# Nanobody against a Sel1 repeat family protein: a mutation log

The target is a Sel1 repeat family protein from Gammaproteobacteria, and the sequence used here may be only one of its domains. Sel1-like repeats are short helical units that stack side by side. The binder is a nanobody of 119 residues. Both chains are numbered sequentially, so the nanobody positions do not follow an antibody numbering scheme.

Target sequence: MKRLIFSSALLISAFSFSAHAATSFEVEEFNRASIDAMDALQSKNYDRAYENLNIASKLGNKISQFALALMYLQGLGVEQDVTQAYLWLNVAAEGKERKWRDVRDQIKSSLSSEQKAALQPMIDEYIAMYGEDAQEVSCYKRAEMGTNRKLMQCSKYRTPGK

Starting nanobody, the first reference: QVKLEESGGGLVQAGRSLRLSCAASEHTLSDYVMGWFRQAPGKERESVAVIFWGTGRASYADSVKGRFTISRDNAKKTLYLQMNSLKPEDTAVYYCAAGLIYRRKMDSWGQGTQVTVSS

Structure prediction before any mutation:
Amino acid sequence: MKRLIFSSALLISAFSFSAHAATSFEVEEFNRASIDAMDALQSKNYDRAYENLNIASKLGNKISQFALALMYLQGLGVEQDVTQAYLWLNVAAEGKERKWRDVRDQIKSSLSSEQKAALQPMIDEYIAMYGEDAQEVSCYKRAEMGTNRKLMQCSKYRTPGK
Amino acid sequence: QVKLEESGGGLVQAGRSLRLSCAASEHTLSDYVMGWFRQAPGKERESVAVIFWGTGRASYADSVKGRFTISRDNAKKTLYLQMNSLKPEDTAVYYCAAGLIYRRKMDSWGQGTQVTVSS
């Protein structure tokens, strides 16, 4: 008979409140850079657009990756670079957006077999660094409120302890 | 890996100021998040302030907002922490840390510098 009220072992309060500030910084930068990039593009501020698209793309935003590729193709805010455009189009192609894949495929058809083979290791590296798995980003289509248009939206997550 | 070297720690009276420095061995820091972390005896290491080198955007722990300022000098590749209105609870070993923002962790750490705030 008689139970002991065990009250001393209340150290399960190992909440990680203080750890969250450092571990979420890249999610905050993903969100900020994604918004600022679109604002800059709308204002035709291509230098600022390139800066923020570069950040958002490296943090896994597929919309930004496609937009960054177009910036490289057109030399907007950055010197024209078809190789960089092709690399980013291949990363963006994970998003299964037909129009984006058509742009990638058009460029691909202009490359020699030697050029494609030389670029494949770089494509693999870009996907390993900036792809959906590496960056824990999910992109999906959603109807824009008040219209019948579908717009792709991307969300970034952080798996705890990763 | 970035090699990091802290300096500027020491013993300081409460209410006074101290400036920490961290020299980085990397030519290009534009994709790096850098920051200051601290660990007091018997406590877990905690973030104090971080800065995204490329944009200069900074974030602070609530306990240091308005008292501490993180900054960087790109020419010297040096990170700073200006610590004003120091309190005894700021006593800790302070670490400089760095990591590529898309790698999602701080993977380069300094050896730490002791800051002791006496009343």
């Amino acid at each position: 008979m008689k139970r002991l009220i065990f009250s001393s072992a209340l150290l399960i309060s190992a909440f990680s409140f203080s750890a969250h500030a450092a571990t979420s910084f890249e999610v905050e930068e993903f969100n900020r850079a994604s918004i600022d990039a679109m604002d800059a593009l709308q204002s035709k501020n291509y230098d600022r657009a390139y800066e923020n698209l570069n950040i958002a793309s490296k943090l896994g935003n597929k919309i930004s990756q496609f937009a960054l590729a177009l910036m490289y193709l057109q030399g907007l805010g950055v010197e024209q670079d078809v190789t960089q455009a092709y690399l980013w189009l291949n990363v963006a192609a994970e998003g299964k957006e037909r129009k984006w894949r058509d742009v990638r495929d058009q460029i691909k058809s202009s490359l020699s077999s030697e050029q494609k083979a030389a670029l494949q290791p770089m494509i693999d590296e870009y996907i390993a660094m900036y792809g959906e798995d590496a960056q824990e980003v999910s992109c999906y289509k959603r109807a824009e409120m008040g219209t019948n248009r579908k717009l792709m939206q991307c969300s970034k997550y952080r798996t705890p302890g990763k | 890996q970035v090699k990091l070297e802290e300096s500027g720690g020491g013993l300081v009276q409460a209410g006074r100021s101290l400036r920490l420095s961290c020299a980085a061995s990397e030519h290009t820091l534009s994709d790096y998040v850098m920051g200051w972390f601290r660990q007091a005896p018997g406590k877990e290491r905690e973030s104090v302030a971080v800065i995204f080198w490329g944009t200069g955007r900074a974030s602070y722990a609530d306990s240091v907002k308005g008292r501490f300022t993180i900054s960087r000098d790109n020419a010297k590749k040096t990170l700073y922490l200006q610590m004003n209105s120091l309190k005894p609870e700021d006593t800790a070993v302070y670490y400089c840390a760095a990591g590529l923002i898309y790698r999602r962790k701080m993977d380069s750490w300094g050896q730490g510098t002791q800051v002791t705030v006496s009343s």

## The site

Everything below, structures and outcomes alike, is computed by modelling the complex and judging its interface; nothing is measured at the bench.

The starting nanobody lies mainly on target helices, with CDR3 also reaching target loops. In CDR1, binder Asp31 forms a salt bridge with target Lys58, and binder Val33 rests on target Phe25. In CDR2, binder Val50, Phe52, Arg57 and Ser59 all touch target Phe25. Phe52 also reaches target Glu29 and Ile55, while Arg57 forms salt bridges with target Glu28 and Glu29, close to the like-charged target Arg32.

In CDR3, binder Ile101 sits against target Glu26, Glu29 and Leu59. Binder Tyr102 covers target Lys58 and Tyr130, and its backbone hydrogen-bonds to target Gln135. Binder Arg104 forms a salt bridge with target Glu136, although target Arg158 and Lys162 bring positive charge nearby.

## Round 1: p.Tyr102Arg

Predicted effect on affinity, p.Tyr102Arg: detrimental, by a wide margin. The reference stays. Tyr102 is the CDR3 aromatic lying on target Lys58 and Tyr130. With arginine there, the model finds no dependable placement, so no new contacts can be read. A likely reason is that the mutation trades an aromatic ring for a positive charge beside target Lys58.

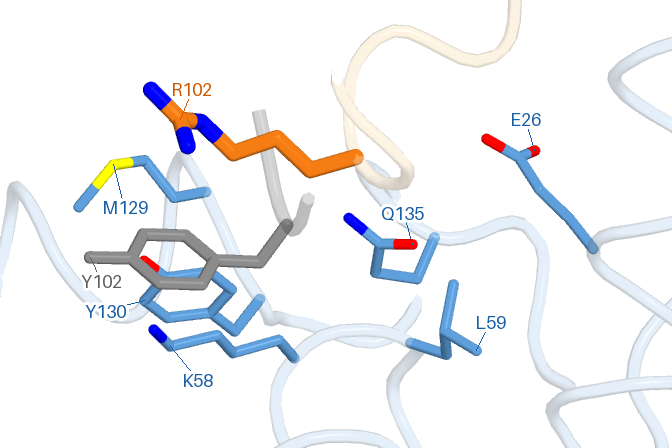
Close-up of p.Tyr102Arg, old side chain gray, new one orange and target residues blue, including Lys58, Tyr130 and Gln135. Dashes in these pictures mark polar contacts in a single prediction; the discussion ignores those that don't recur across predictions.

## Round 2: p.Phe52Val/p.Arg57Met/p.Tyr102Arg

The way I see it, p.Phe52Val/p.Arg57Met/p.Tyr102Arg is a large predicted loss for binding. The reference is unchanged. In CDR2, Phe52 touches target Phe25, Glu29 and Ile55, and Arg57 pairs with target Glu28 and Glu29. The triple mutant has no trustworthy interface to compare. Methionine cannot replace the charge of Arg57, which may contribute, but p.Tyr102Arg is already harmful alone, so the two CDR2 mutations cannot be judged separately.

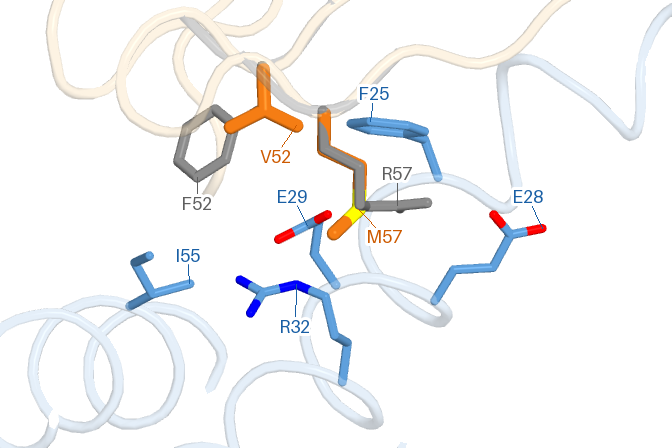
Close-up of p.Arg57Met and p.Phe52Val laid onto the earlier design's pose, with target Phe25, Glu28, Glu29, Arg32 and Ile55.

## Round 3: p.Arg57Asn/p.Tyr102Arg/p.Arg104Phe

My guess is that p.Arg57Asn/p.Tyr102Arg/p.Arg104Phe weakens binding severely, as predicted. It is not carried forward. Both Arg57 and Arg104 hold salt bridges in the reference, the first to target Glu28 and Glu29, the second to target Glu136. Neither asparagine nor phenylalanine carries a charge to keep them, a plausible part of the loss. The pose is again too uncertain to show what replaces them, and p.Tyr102Arg clouds the comparison.

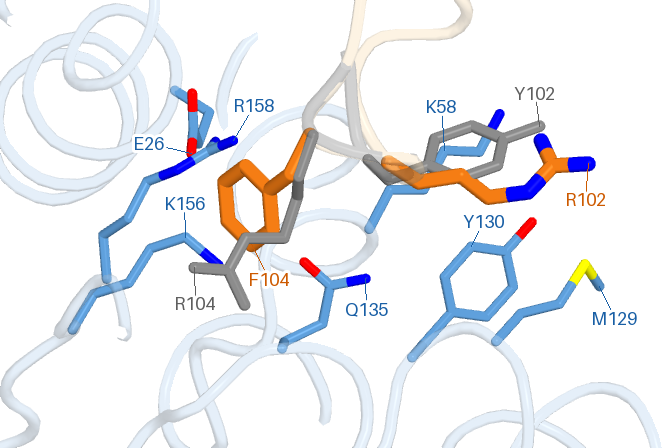
Close-up of p.Arg104Phe and p.Tyr102Arg laid onto the earlier design's pose, with target residues including Lys58, Tyr130, Gln135 and Arg158.

## Round 4: p.Ser59Val/p.Tyr102Glu/p.Arg104Tyr

As a result of p.Ser59Val/p.Tyr102Glu/p.Arg104Tyr, affinity toward the target is lost, and the predicted drop is large. The reference holds. Ser59, at the end of CDR2, touches target Phe25; Tyr102 and Arg104 make the CDR3 contacts described above. Glutamate at 102 could in principle attract target Lys58, yet the model does not settle on a reliable complex. Losing the ring at 102 and the charge at 104 may both matter, but this round cannot divide the blame.

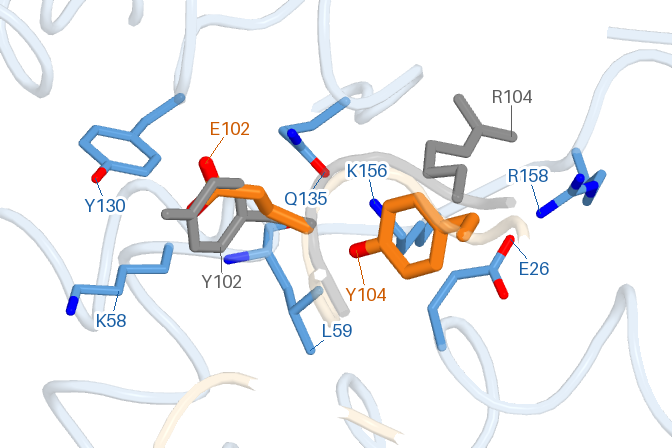
Close-up of p.Arg104Tyr and p.Tyr102Glu laid onto the earlier design's pose, with target residues including Lys58, Tyr130, Gln135 and Arg158.

## Round 5: p.Phe52Tyr/p.Tyr102Ile/p.Arg104Phe

In silico, p.Phe52Tyr/p.Tyr102Ile/p.Arg104Phe should lower affinity for the target strongly. The reference remains in place. Tyrosine keeps an aromatic ring at 52, beside target Phe25, Glu29 and Ile55. The CDR3 mutations are less conservative: isoleucine has no ring to lay on target Tyr130, and phenylalanine has no charge for target Glu136. Those losses may explain the result, though no stable set of contacts emerges to confirm it.

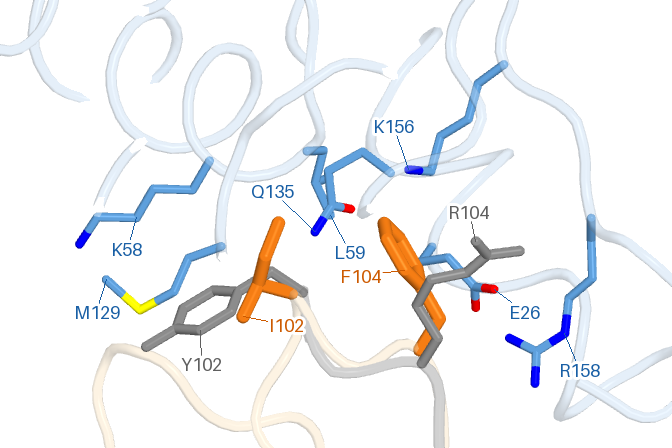
Close-up of p.Arg104Phe and p.Tyr102Ile laid onto the earlier design's pose, with target residues including Lys58, Met129, Gln135 and Arg158.

## Round 6: p.Ile101Trp

The p.Ile101Trp change seems to hurt, with a large predicted loss. The reference does not move. Ile101 is a CDR3 residue in contact with target Glu26, Glu29 and Leu59. Tryptophan is also largely hydrophobic but much bulkier, so a poor fit in this space is the simplest inference. The prediction gives no firm binding mode in which to check it.

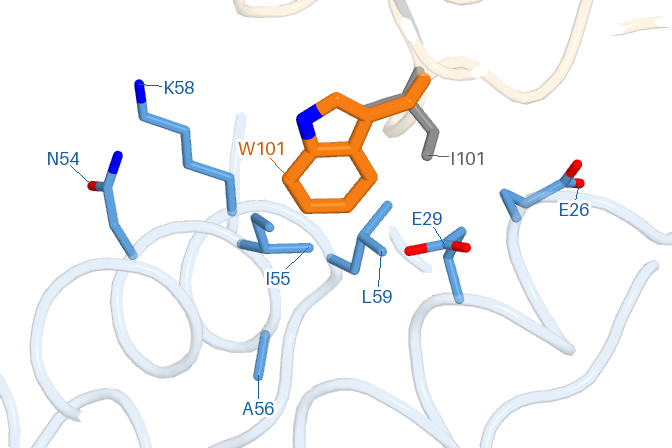
Close-up of p.Ile101Trp laid onto the earlier design's pose, with target residues including Glu26, Glu29, Ile55 and Leu59.

## Round 7: p.Asp31Asn/p.Val33Ile/p.Thr55Ser

Predicted effect on affinity, p.Asp31Asn/p.Val33Ile/p.Thr55Ser: detrimental, again by a wide margin. The reference stays. Asp31 pairs with target Lys58, Val33 touches target Phe25, and Thr55 makes only light contact with target Arg32 and Ile55. Asparagine is close to aspartate in size but uncharged, so losing the salt bridge is a reasonable suspect. The interface cannot be placed with any certainty, and the three mutations are not separated.

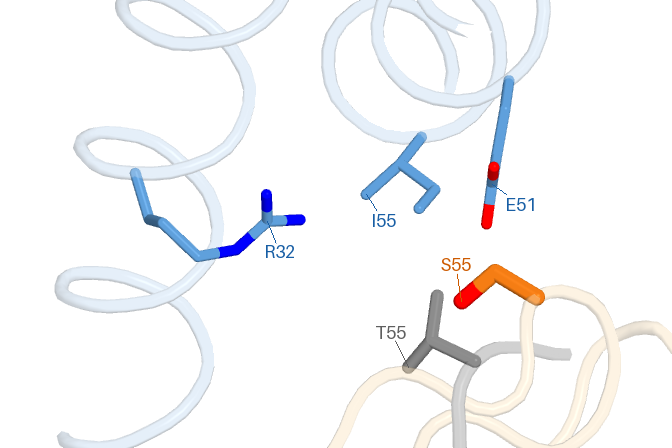
Close-up of p.Thr55Ser, with target Arg32, Glu51 and Ile55.

## Round 8: p.Arg57Gln/p.Tyr102Phe/p.Arg104Lys

The way I see it, p.Arg57Gln/p.Tyr102Phe/p.Arg104Lys is a loss for binding, and the prediction makes it a big one. It is set aside. Two substitutions are mild: phenylalanine keeps the ring over target Lys58 and Tyr130, and lysine keeps a positive charge near target Glu136. Glutamine, however, drops the charge that faces target Glu28 and Glu29, which may weigh most. With no dependable pose, that remains an inference about one member of a trio.

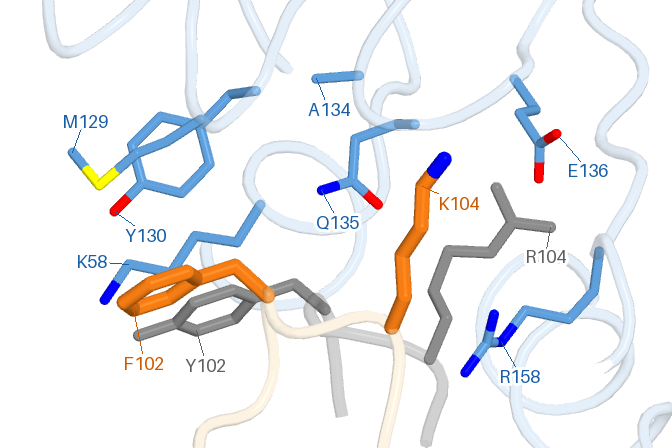
Close-up of p.Arg104Lys and p.Tyr102Phe, with target residues including Lys58, Tyr130, Gln135, Glu136 and Arg158.

## Round 9: p.Phe52Tyr

My guess is that p.Phe52Tyr leaves binding about unchanged, as the prediction has it. The reference is kept as it was. Tyr52 still touches target Phe25 and Glu29 but no longer reaches target Ile55. The pose shifts, and binder Ile101 gives up its contact with target Glu26. The retained aromatic ring probably lets position 52 keep most of its role.

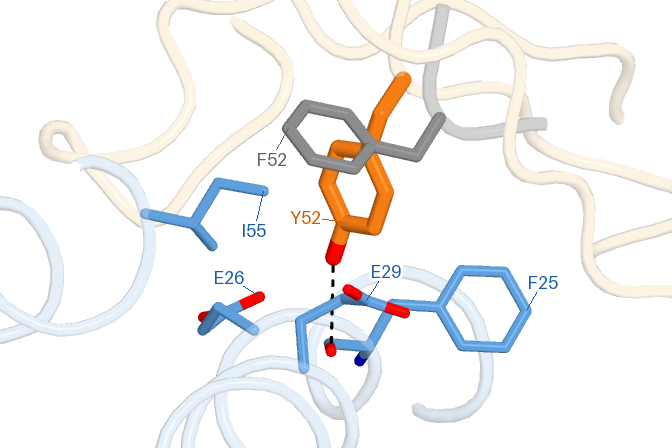
Close-up of p.Phe52Tyr, with target Phe25, Glu26, Glu29 and Ile55.

## Round 10: p.Val50Met/p.Thr55Tyr/p.Arg57His

As a result of p.Val50Met/p.Thr55Tyr/p.Arg57His, affinity toward the target is lost, heavily by prediction. The reference stands. All three positions are in CDR2: Val50 on target Phe25, Thr55 near target Arg32 and Ile55, and Arg57 paired with target Glu28 and Glu29. Histidine is mostly uncharged at neutral pH, so it should answer those glutamates less well. The bulkier residues at 50 and 55 may also interfere; the model offers no clear complex to decide between these ideas.

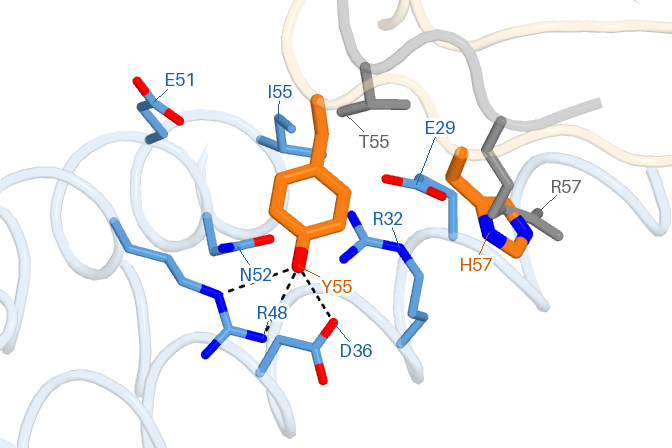
Close-up of p.Arg57His and p.Thr55Tyr, with target residues including Glu29, Arg32, Asp36, Asn52 and Ile55.

## Round 11: p.Lys105Glu

In silico, p.Lys105Glu should lower affinity for the target by a large amount. The reference is retained. Lys105, late in CDR3, has no steady partner on the target, so there is no lost contact to point to. The mutation reverses the side chain's charge, and the predicted placement becomes unreliable, but the contacts do not explain why.

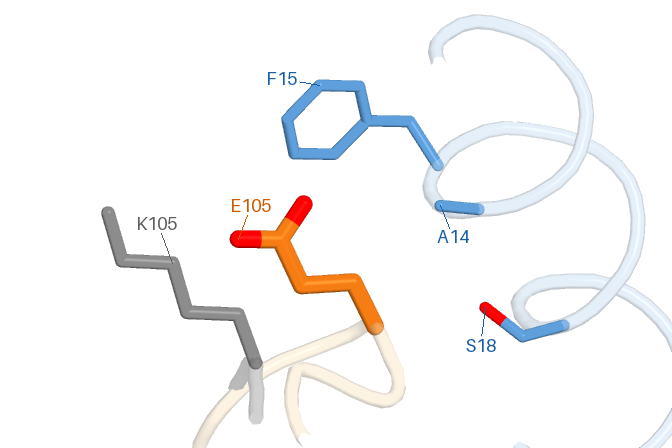
Close-up of p.Lys105Glu, with target Ala14, Phe15 and Ser18.

## Round 12: p.Phe52Tyr/p.Gly54Ser/p.Lys105Glu

The p.Phe52Tyr/p.Gly54Ser/p.Lys105Glu change seems to help, and the predicted gain is large. All three mutations carry forward in a new reference. Tyr52 touches target Phe25, Glu29 and Ile55; Ser54 lies lightly against target Glu51 and Ile55; Glu105 comes near target Ser18 and Ala19.

The pose also shifts. Binder Asp31 adds a hydrogen bond to target Asn54, and binder Thr55 and Ile101 now lean on target Ile55. In exchange, Val33 leaves target Phe25, Ile101 leaves target Glu26, and the backbone of Arg104 loses its hydrogen bond to target Arg158. The new contacts around target Ile55 and Asn54 may support the gain. Since p.Phe52Tyr alone is neutral, p.Lys105Glu alone is harmful and p.Gly54Ser is untested alone, the credit belongs to the combination.

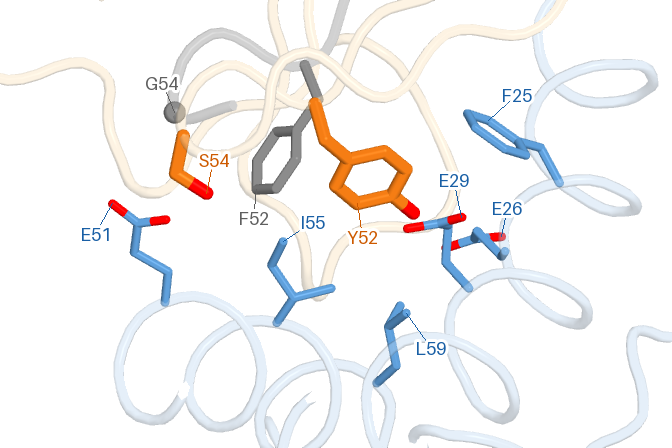
Close-up of p.Phe52Tyr and p.Gly54Ser, with target residues including Phe25, Glu29, Glu51 and Ile55.

## Round 13: p.Asp31Leu/p.Tyr52Ile/p.Arg57Lys

Predicted effect on affinity, p.Asp31Leu/p.Tyr52Ile/p.Arg57Lys: detrimental, with a large drop. The round 12 design remains the reference. Asp31 there bonds to target Asn54 and Lys58, and Tyr52 covers target Phe25, Glu29 and Ile55. Lysine at 57 preserves the positive charge facing target Glu28 and Glu29, but leucine removes the negative charge facing target Lys58, a likely contributor. No interpretable interface survives, and the mutations cannot be ranked against one another.

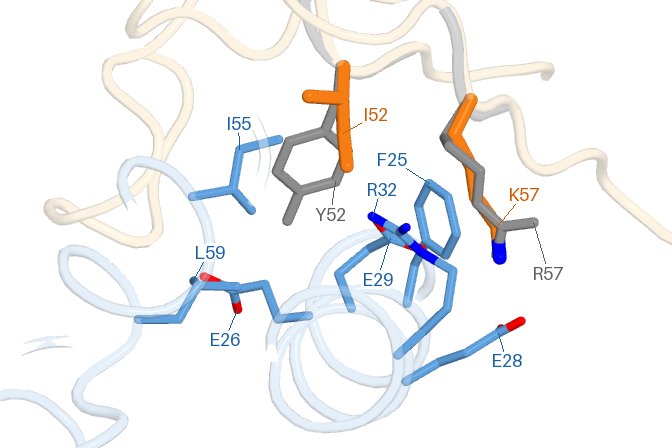
Close-up of p.Arg57Lys and p.Tyr52Ile laid onto the earlier design's pose, with target residues including Phe25, Glu28, Glu29, Arg32 and Ile55.

## Round 14: p.Asp31Tyr

The way I see it, p.Asp31Tyr is a loss for binding, predicted to be severe. The reference does not change. This mutation tests position 31 alone. Tyrosine is polar but larger and uncharged, so it cannot replace the salt bridge from Asp31 to target Lys58. That is probably central to the result, although the modelled complex is too uncertain to reveal what Tyr31 does instead.

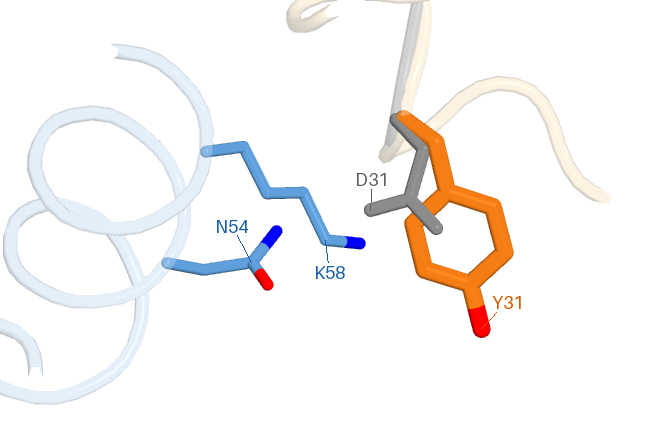
Close-up of p.Asp31Tyr laid onto the earlier design's pose, with target Asn54 and Lys58.

## Round 15: p.Gly99Lys

My guess is that p.Gly99Lys strengthens binding, a plain predicted gain. It joins the three mutations already carried, forming the new reference. Gly99, early in CDR3, has no steady target contact; Lys99 comes lightly against target Glu26, where opposite charges should suit each other.

The rest of the interface adjusts too. Binder Arg57 gains a salt bridge with target Asp36 and a hydrogen bond to target Asn52, while losing its salt bridge with target Glu28. Binder Tyr52 leaves target Phe25, and binder Tyr102 leaves target Lys58.

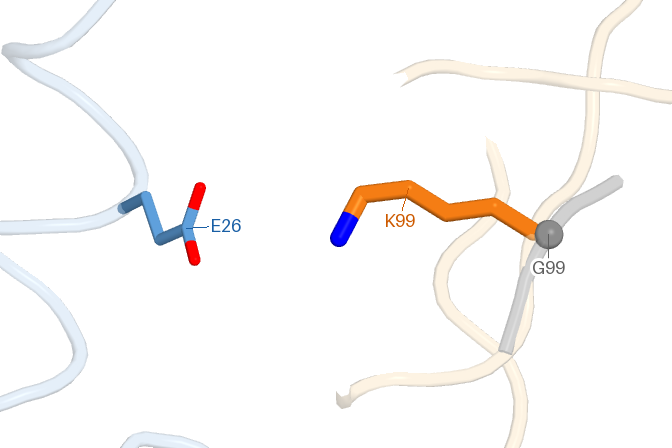
Close-up of p.Gly99Lys, with target Glu26.

## Round 16: p.Asp31Val/p.Tyr52Glu/p.Thr55Gly

As a result of p.Asp31Val/p.Tyr52Glu/p.Thr55Gly, affinity toward the target is lost, once more by a wide predicted margin. The round 15 design stays the reference. Valine cannot pair with target Lys58, glycine has no side chain to rest on target Ile55, and glutamate puts negative charge beside target Glu29. That last clash of like charges is a plausible cause, but the three are untested singly here and the binding pose is unresolved.

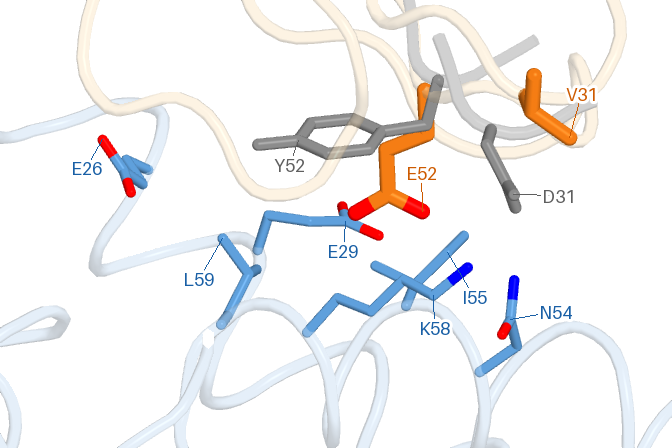
Close-up of p.Asp31Val and p.Tyr52Glu laid onto the earlier design's pose, with target residues including Glu29, Asn54, Ile55 and Lys58.

## The final reference

The best design overall is the one from round 15, carrying p.Phe52Tyr/p.Gly54Ser/p.Gly99Lys/p.Lys105Glu. It is predicted to bind far better than the starting nanobody.

Final nanobody: QVKLEESGGGLVQAGRSLRLSCAASEHTLSDYVMGWFRQAPGKERESVAVIYWSTGRASYADSVKGRFTISRDNAKKTLYLQMNSLKPEDTAVYYCAAKLIYRREMDSWGQGTQVTVSS

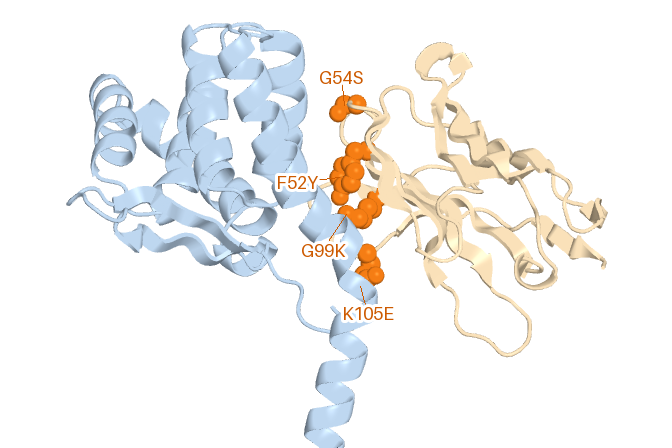
The whole final complex, target pale blue and binder pale orange, with the side chains that differ from the start as orange spheres.

## What this target wants from a binder

The predictions favor a binder that matches charge on the target's helices and places compact or aromatic side chains between the charged spots. Binder position 31 favors aspartate, facing target Lys58 and Asn54. Tyrosine fails there alone, and every other replacement fails in company.

Position 57 favors arginine, which in the final model pairs with target Glu29 and Asp36 and bonds to target Asn52. Even lysine appears only in a failed group, so the need for arginine itself is likely but not isolated. Position 104 also favors arginine: it pairs with target Glu136, and its side chain hydrogen-bonds to the backbone of target Thr159 and Lys162. Its replacements, too, were tried only in groups.

Position 52 accepts phenylalanine or tyrosine beside target Glu29 and Ile55; smaller aliphatic residues and glutamate occur only in losing combinations. Position 101 favors isoleucine over tryptophan, against target Ile55, Lys58 and Leu59. Position 102 favors tyrosine, on target Met129 and Tyr130, and arginine there is best avoided. Lysine at 99 helps, plausibly through target Glu26.

Glutamate at 105 deserves caution: it is harmful alone, yet part of a strong gain alongside tyrosine at 52 and serine at 54. Its value seems to depend on its surroundings, and a mutation judged in one background may merit another look in a different one.